# Reshaping an antibody interface against a DUF3019 protein

The starting design was an antibody Fv set against the strands of a DUF3019 domain-containing protein from Pseudoalteromonas.

Target sequence: MCFRLALALIGTTVFPSASLAQQTTPPTHALLATPNTCVALRQGRTCYSDIELQWQVANDAAYCIREQTKQQPLHCWQGQRQGYIIVDFASPKAVRFELFPRASGETIADTEVRVQWVYTNGQKKRRWRLF

Starting design: VH: QVQLVQSGAEVKKPGSSVKVSCKASGGSFSKRYVSWVRQAPGQGLEWMGRILPYLGLANYAQKFQGRVTITADKSTSTAYMELSSLRSEDTAVYYCARLKLRIDSGGSFYYLGVWGQGTAVTVSS VL: DIQMTQSPSSLSASVGDRVTITCRASQSIDNDLSWYQQKPGKAPKLLIYAASTLQSGVPSRFSGSGSGTDFTLTITSLQPEDFATYYCQQYYNEPWTFGQGTKVEIK

Folding the sequences together gives this model.
């Protein structure tokens, strides 16, 4: 039916400035960590942060989020196309999170929380002072 | 920093219902799980279920399915547990606890990190 | 449901003693196990998660070990404040279940 194609074309008239996110189809699946960086005092130290994991999914199927190295998912849901959960991050190194449909188990989006240090090789980094 | 404050003790008759409240102060309420655990006098701990308030969706232990309802009110940062068709064996202290979803280099782990003070519920025969 | 069986149900020990409490799962739970301490009239307090990871602020005399089905909580030098009941808890599958508890009495 031609009418549904016409509605899609109208949507493109609203997106002159957003050449990437709006000119491409909106991401049907997304996982975002906020913050995506945890800052520790010294290299090798455990970094502690509350991390908000935000998801978007295309349909009302069942989905899960897992930490990359763990088989059991940390959060699963169904029928919610977007949402949030807070996790308590405590790692000396970067951690990757994966979004996957429960049915397939195949990763469809991911995000990483990185760990950075104020002091590397005994020298202080200036980045933490911008806060 | 996060505190959970529960409603006061209650005495109930068999066949009635009880609704226990759990008010959170500090931290984010809606984006973290709240669990309910009970403890009968002189007995161990029994997990009843949990809710993620942002979604309003609860999961229940099968033993309580059909008798327990766990809800949350985001505007007041309050979770609720309602247990119906009360029996004498439902006499217990009822705890709410905030589930911590810990992520470290070894993976993801759950634990009940912050507990309410408990609510004594007595079901008199 | 995964059943958690603690041993012993109670014990008496002297200050300075090494105390060992065991917890057995009815199926493998990898390392998805926590230990809690509960004193009379108080809510439980987390000691250990992930079988062996000590919670911040918990004295180093507490330690946990094990994986799969067999787990151990050890107190290497029992103190008067360690008089309490101890619970293991699995979080591998819902419903999350607790052991029946081990009461430690100081004598």
């Amino acid at each position: 039916m031609c009418f549904r194609l016409a509605l899609a074309l109208i949507g493109t008239t609203v997106f002159p400035s957003a050449s990437l996110a709006q000119q491409t189809t909106p991401p049907t699946h997304a996982l975002l960590a906020t913050p995506n960086t945890c800052v520790a005092l010294r290299q090798g130290r455990t970094c502690y942060s509350d991390i908000e994991l935000q998801w978007q999914v295309a349909n009302d199927a069942a989905y899960c989020i897992r930490e990359q190295t763990k088989q059991q998912p940390l959060h699963c849901w169904q029928g919610q196309r977007q949402g949030y959960i807070i996790v308590d991050f405590a790692s000396p190194k970067a951690v990757r999170f994966e979004l996957f449909p429960r049915a397939s188990g195949e990763t469809i989006a991911d995000t990483e929380v990185r760990v950075q240090w104020v002091y590397t090789n005994g020298q202080k980094k200036r980045r933490w002072r911008l806060f | 920093q996060v505190q959970l404050v529960q409603s006061g003790a209650e005495v109930k008759k068999p066949g009635s219902s009880v609704k226990v409240s759990c008010k959170a102060s500090g931290g984010s309420f809606s984006k973290r799980y709240v669990s309910w655990v009970r403890q009968a006098p002189g007995q161990g701990l029994e997990w009843m279920g949990r809710i993620l308030p942002y979604l309003g969706l609860a999961n229940y232990a099968q033993k309580f399915q059909g008798r327990v309802t766990i809800t949350a009110d985001k505007s007041t940062s309050t979770a609720y547990m309602e247990l119906s068709s009360l029996r004498s064996e439902d006499t217990a202290v009822y705890y709410c606890a905030r589930l911590k979803l810990r992520i470290d280099s070894g993976g993801s782990f759950y634990y009940l990190g912050v507990w309410g003070q408990g609510t004594a519920v007595t079901v008199s025969s | 449901d995964i059943q958690m069986t603690q041993s012993p149900s109670s014990l008496s020990a002297s200050v300075g003693d090494r105390v060992t409490i065991t917890c057995r799962a009815s199926q493998s739970i990898d390392n998805d196990l926590s230990w809690y301490q509960q004193k009379p009239g108080k809510a439980p307090k987390l000691l250990i998660y992930a079988a062996s990871t000590l919670q911040s602020g918990v004295p180093s005399r507490f330690s946990g070990s094990g994986s799969g089905t067999d787990f151990t909580l050890t107190i290497t030098s029992l103190q008067p404040e360690d008089f309490a009941t101890y619970y293991c808890q699995q979080y591998y599958n819902e419903p999350w279940t607790f052991g029946q508890g081990t009461k430690v009495e100081i004598k």

All structures and effects described here came from computation, with no experimental measurement. Numbering runs sequentially along each chain, and antibody residues are marked heavy or light.

Heavy Leu101 and Ile103 in CDR-H3 paired with the target backbone at Asp88 and Ala90, their side chains resting on a hydrophobic patch around target Val87. In CDR-H1, heavy Lys31 formed a salt bridge with target Glu52, and heavy Arg32 with target Asp50 and Asp88. CDR-H2 lay against target Trp55, Gln80, Gly83 and Tyr84, while the light chain reached target Lys70 and Gln72.

## 1. Heavy Arg102Tyr/Ser108Asp

With heavy Arg102Tyr/Ser108Asp, predicted affinity fell sharply. Heavy Arg102 had rested against target Asp88 and Ala90, while heavy Ser108 touched target Leu74 and made a backbone hydrogen bond to target Lys70. The candidate could not be placed reliably. Making the loop more negative near an acidic surface may have been costly, but neither change was tested alone.

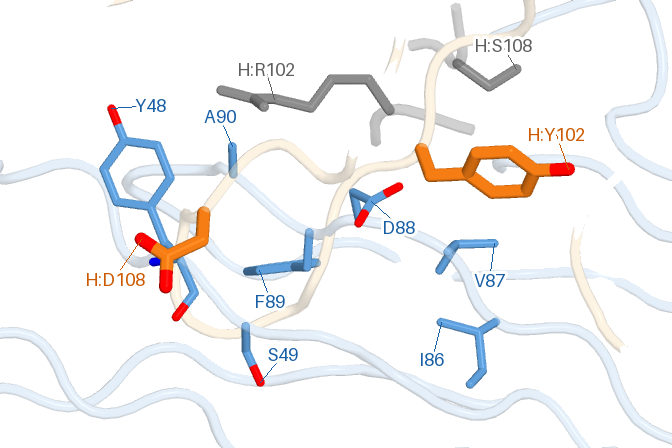
Heavy Arg102Tyr/Ser108Asp overlaid on the parent pose near target Asp88 and Ala90, with old side chains gray, new ones orange and target residues blue. These views use one predicted model apiece and draw its polar contacts as dashes; some don't hold up in repeat predictions, and the text doesn't count them.

## 2. Heavy Tyr33Met/Arg102Tyr

Heavy Tyr33Met/Arg102Tyr was predicted to diminish binding greatly, and no dependable complex emerged. Heavy Tyr33 had contacted target Ile85 and hydrogen-bonded to target His75, a bond methionine could hardly replace. Both candidates so far shared heavy Arg102Tyr, which cast suspicion on it without isolating its effect.

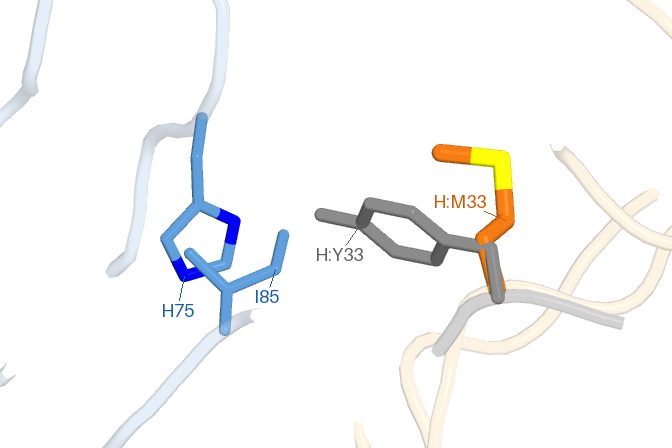
Heavy Tyr33Met overlaid on the parent pose beside target His75 and Ile85.

## 3. Heavy Leu101Ile/Ile103Val

Heavy Leu101Ile/Ile103Val increased predicted affinity. Heavy residue 101 exchanged target Leu74 for Ile85 while keeping Val87. The smaller heavy Val103 retained target Val87 and Phe97, gave up Phe89 and Val95, and touched Glu67, to which heavy Ser108 gained a hydrogen bond.

Backbone pairing persisted, and two β-branched side chains plausibly suited this strand-like segment. Both changes entered the parent sequence, the running best on which each next candidate was built.

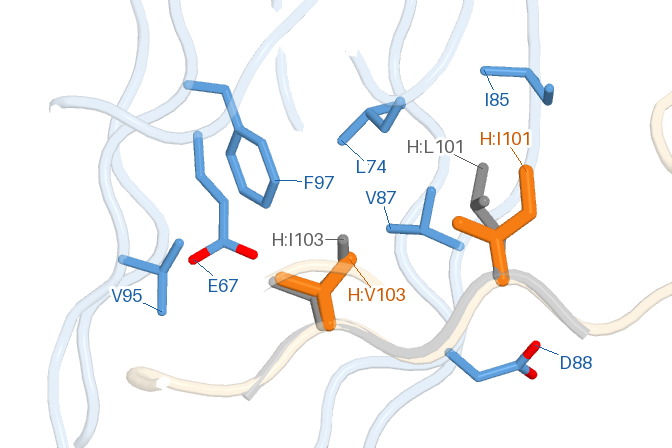
Heavy Leu101Ile/Ile103Val among target Ile85, Val87, Asp88 and Phe97.

## 4. Heavy Tyr110Arg/light Asp32Leu

Heavy Tyr110Arg/light Asp32Leu left predicted affinity about level. Heavy Tyr110 had touched target Leu74 and bonded to its backbone; arginine bonded to the backbone of target Pro73 instead. Light Asp32 no longer had a stable partner in the parent sequence, and leucine reached target Gln72. These exchanges brought no evident net benefit and were dropped.

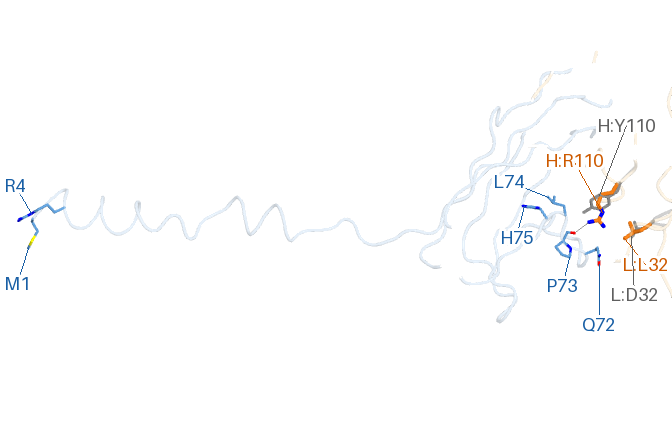
Heavy Tyr110Arg/light Asp32Leu near target Gln72, Pro73 and Leu74.

## 5. Heavy Lys31Gln

The single change heavy Lys31Gln caused a large decrease in predicted affinity. Lysine had lain against target Tyr84 and Ile86, paired with the latter's backbone and formed a salt bridge with target Glu52. The candidate's placement was uncertain, but glutamine is neutral, so losing the charge pair was a likely cause.

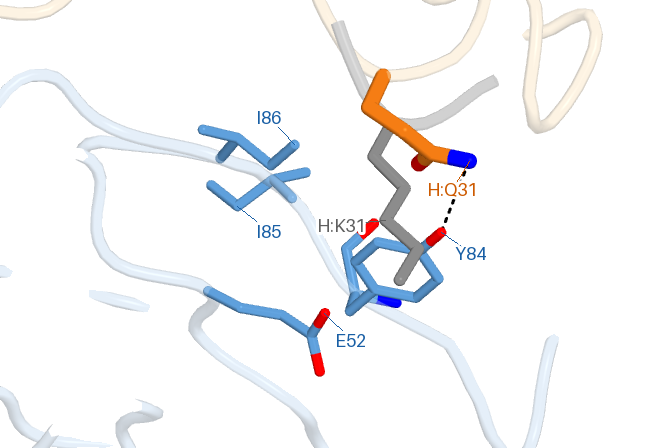
Heavy Lys31Gln with target Glu52, Tyr84 and Ile86.

## 6. Heavy Gly107His

After heavy Gly107His, predicted affinity fell steeply. Glycine had only grazed target Glu67 and Lys70. Heavy His107 and Gly106 now made backbone hydrogen bonds to target Glu67, but heavy Ser108 lost its own, and heavy Lys31 lost packing against target Glu52. The loop may have needed glycine's small size or flexibility.

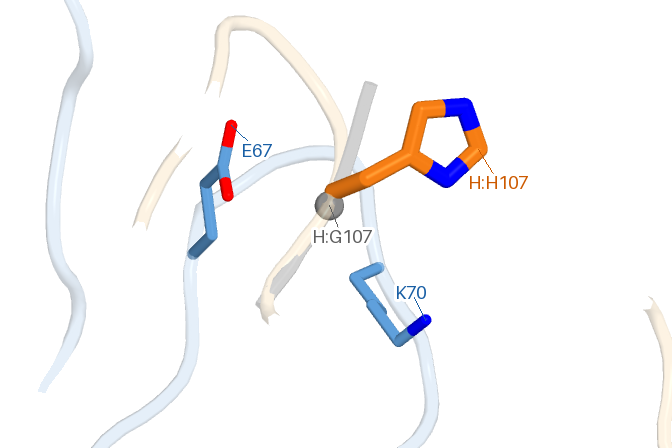
Heavy Gly107His beside target Glu67 and Lys70.

## 7. Heavy Phe109Tyr

Heavy Phe109Tyr made little difference to predicted affinity. Neither ring engaged the target consistently, so the added hydroxyl apparently had nothing to contribute. Phenylalanine stayed.

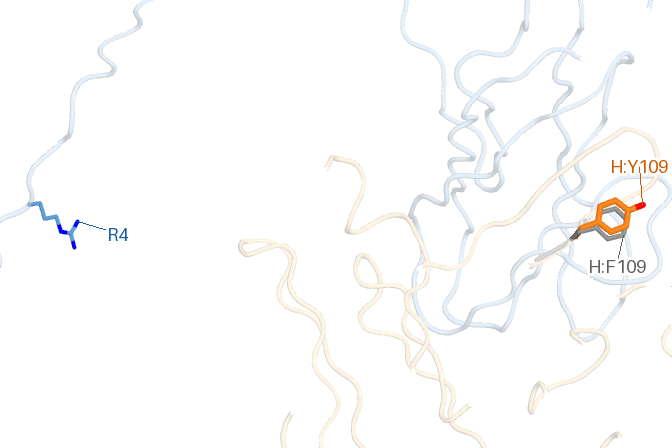
Heavy Phe109Tyr with target Arg4.

## 8. Heavy Leu57Thr/Lys100Arg

Heavy Leu57Thr/Lys100Arg was predicted to boost binding. In the parent sequence, heavy Lys100 by now only brushed target Asp88, whereas arginine formed a salt bridge with it, perhaps through its longer reach and broad guanidinium group. Heavy residue 57 had no lasting contact in either form. The contacts thus pointed to arginine, although the changes were not separated, and both were carried forward.

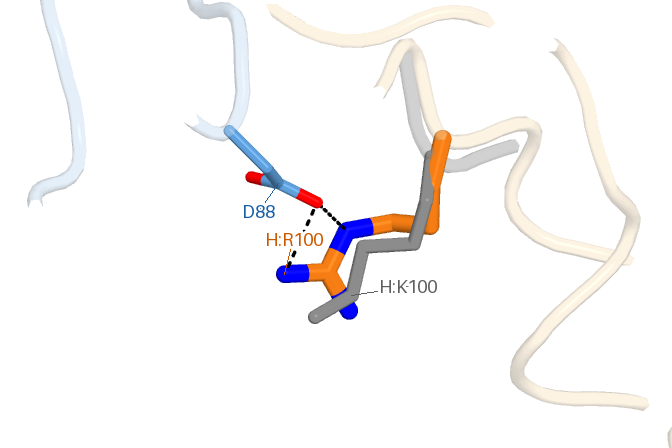
Heavy Lys100Arg beside target Asp88.

## 9. Heavy Ala58Thr

With heavy Ala58Thr, predicted affinity decreased, and alanine was retained. Neither residue made a persistent contact with the target, so the contacts did not explain the loss.

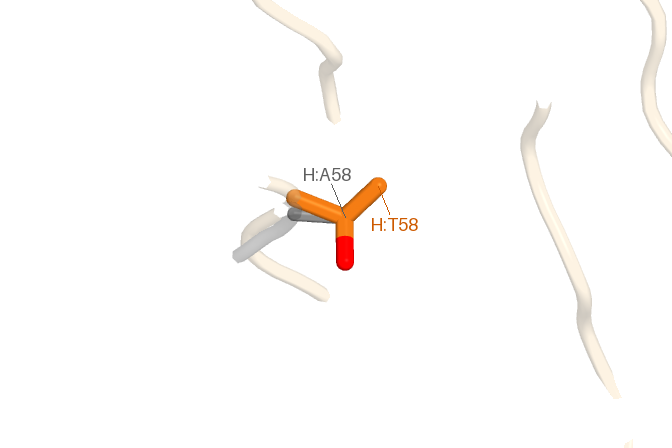
Heavy Ala58Thr, with no target residue near enough to draw.

## 10. Heavy Leu55Asp

On introducing heavy Leu55Asp, predicted affinity rose. Leucine had touched target Trp55, Trp77 and Gln80; aspartate kept only Gln80. Elsewhere, heavy Tyr33 and Leu52 gained packing against target His75, and heavy Tyr110 gained a hydrogen bond to the backbone of target Pro73. The polar side chain may have let neighboring loops settle more favorably. It joined the parent sequence.

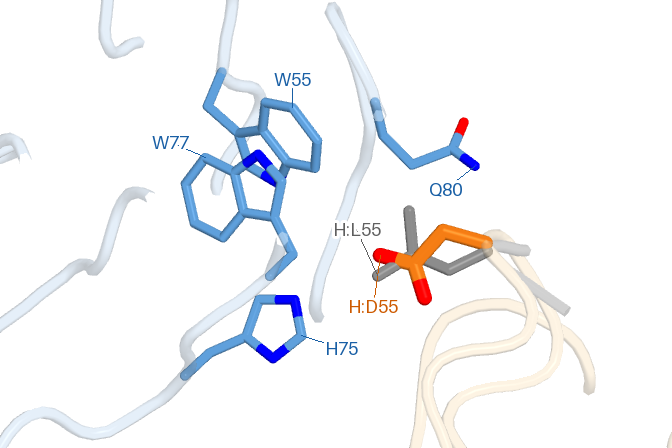
Heavy Leu55Asp among target Trp55, His75, Trp77 and Gln80.

## 11. Heavy Leu52Phe/Phe109Tyr

Heavy Leu52Phe/Phe109Tyr was predicted to diminish binding. Heavy Phe52 met target His75 and Ile85 just as leucine had, and heavy Tyr109 again found no regular partner. Because the latter change had been neutral earlier, extra bulk at heavy position 52 was the likelier cause, though the contacts showed no defect.

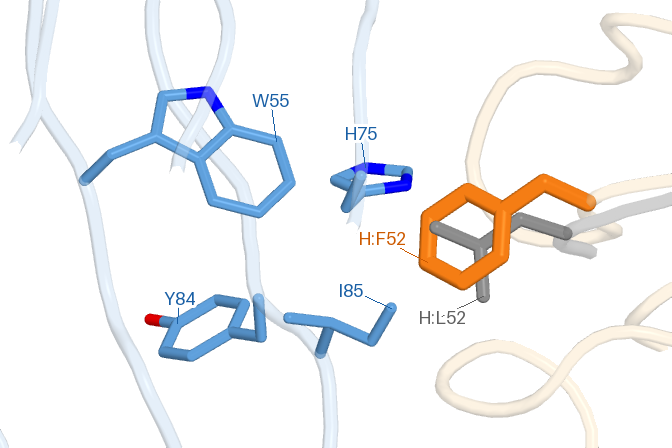
Heavy Leu52Phe near target His75 and Ile85.

## 12. Heavy Gly106Ser/light Asn93Ser

For heavy Gly106Ser/light Asn93Ser, predicted affinity was essentially unchanged. Heavy residue 106 went from skimming target Glu67 and Lys70 to skimming Glu67 and Thr69, while light residue 93 remained unengaged. Both seemed peripheral, and neither change was kept.

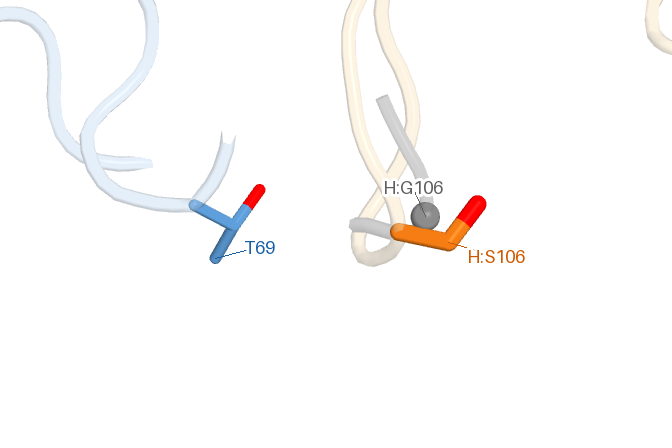
Heavy Gly106Ser beside target Thr69.

## 13. Heavy Val103Met

Heavy Val103Met decreased predicted affinity. Methionine preserved backbone pairing and contact with target Val87 and Phe97, but traded target Val95 for Glu67 and Leu74. Heavy Ser108 lost both hydrogen bonds to target Glu67, and heavy Asp104 left target Ser91. The longer, unbranched side chain probably displaced the loop tip.

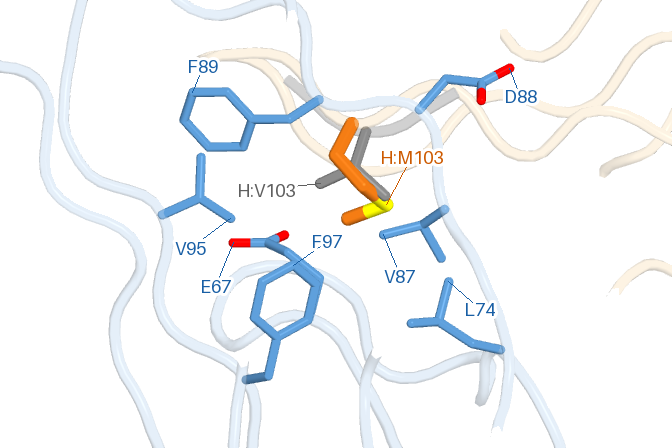
Heavy Val103Met among target Glu67, Leu74, Val87, Val95 and Phe97.

## 14. Heavy Arg32Ala/Ser105Glu

Heavy Arg32Ala/Ser105Glu brought a large fall in predicted affinity. Alanine removed the salt bridges to target Asp50 and Asp88, and neighboring heavy Lys31 lost its backbone bond to target Ile86. Heavy Glu105 touched target Pro92, replacing a backbone bond to target Ser91 and packing against Lys93. The lost salt bridges offered the simplest explanation, but either change could have contributed.

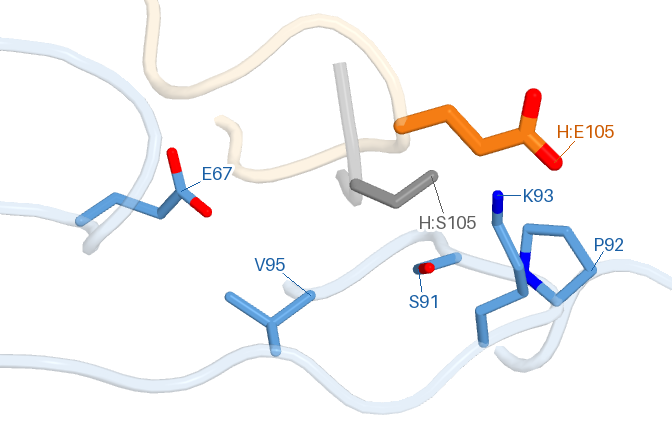
Heavy Ser105Glu near target Ser91, Pro92 and Lys93.

## 15. Heavy Tyr54Ser/Asp55Leu

With heavy Tyr54Ser/Asp55Leu, predicted affinity fell. The ring of heavy Tyr54 had covered target Gly83 and Tyr84; serine offered a hydrogen bond to the latter's backbone instead. Heavy Leu55 regained target Trp55, while heavy Leu52 lost target His75. Since this reversed a favorable change, the cost of removing the ring remained uncertain.

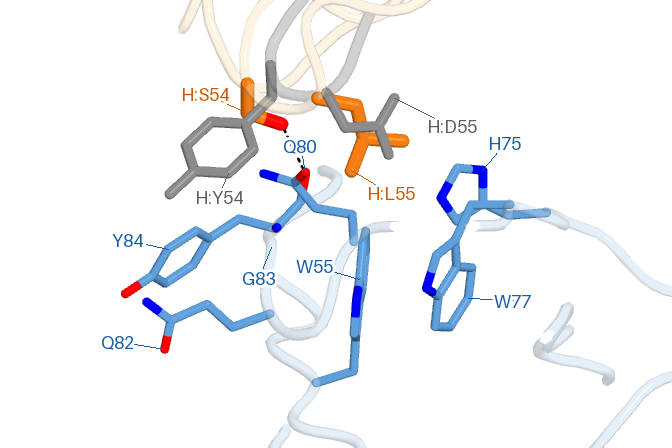
Heavy Tyr54Ser/Asp55Leu near target Trp55, Gln80, Gly83 and Tyr84.

## The final design and the target's preferences

Candidate 10 was the best overall, with predicted affinity far above that of the start. It carried heavy Leu55Asp/Leu57Thr/Lys100Arg/Leu101Ile/Ile103Val and an unchanged light chain.

Final design: VH: QVQLVQSGAEVKKPGSSVKVSCKASGGSFSKRYVSWVRQAPGQGLEWMGRILPYDGTANYAQKFQGRVTITADKSTSTAYMELSSLRSEDTAVYYCARLRIRVDSGGSFYYLGVWGQGTAVTVSS VL: DIQMTQSPSSLSASVGDRVTITCRASQSIDNDLSWYQQKPGKAPKLLIYAASTLQSGVPSRFSGSGSGTDFTLTITSLQPEDFATYYCQQYYNEPWTFGQGTKVEIK

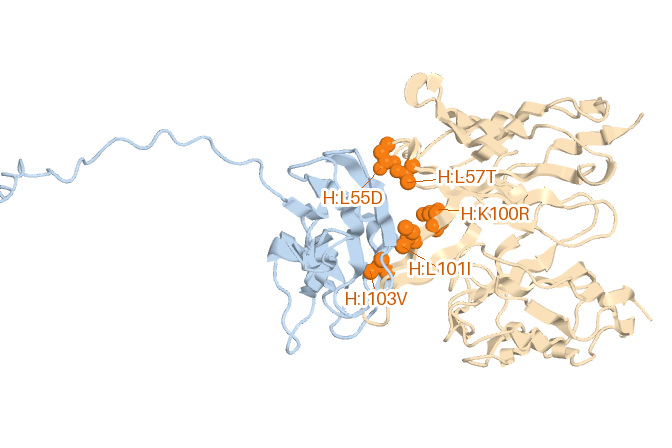
The final complex, with the target pale blue, the antibody pale orange and side chains differing from the start as orange spheres.

The predictions favored positive side chains at heavy positions 31, 32 and 100, facing target Glu52, Asp50 and Asp88. They also favored compact, β-branched hydrophobic residues at heavy 101 and 103, covering target Val87 while their backbones paired with the target strand. Around this core, the preferred design had aspartate at heavy 55 and kept heavy Tyr33, Leu52, Tyr54 and Arg102, although those four were only changed in pairs.

The predictions argued against removing positive charge from CDR-H1, and against histidine at heavy 107, methionine at heavy 103 and threonine at heavy 58. New local contacts were a poor guide when they came at the expense of hydrogen bonds elsewhere in the loops.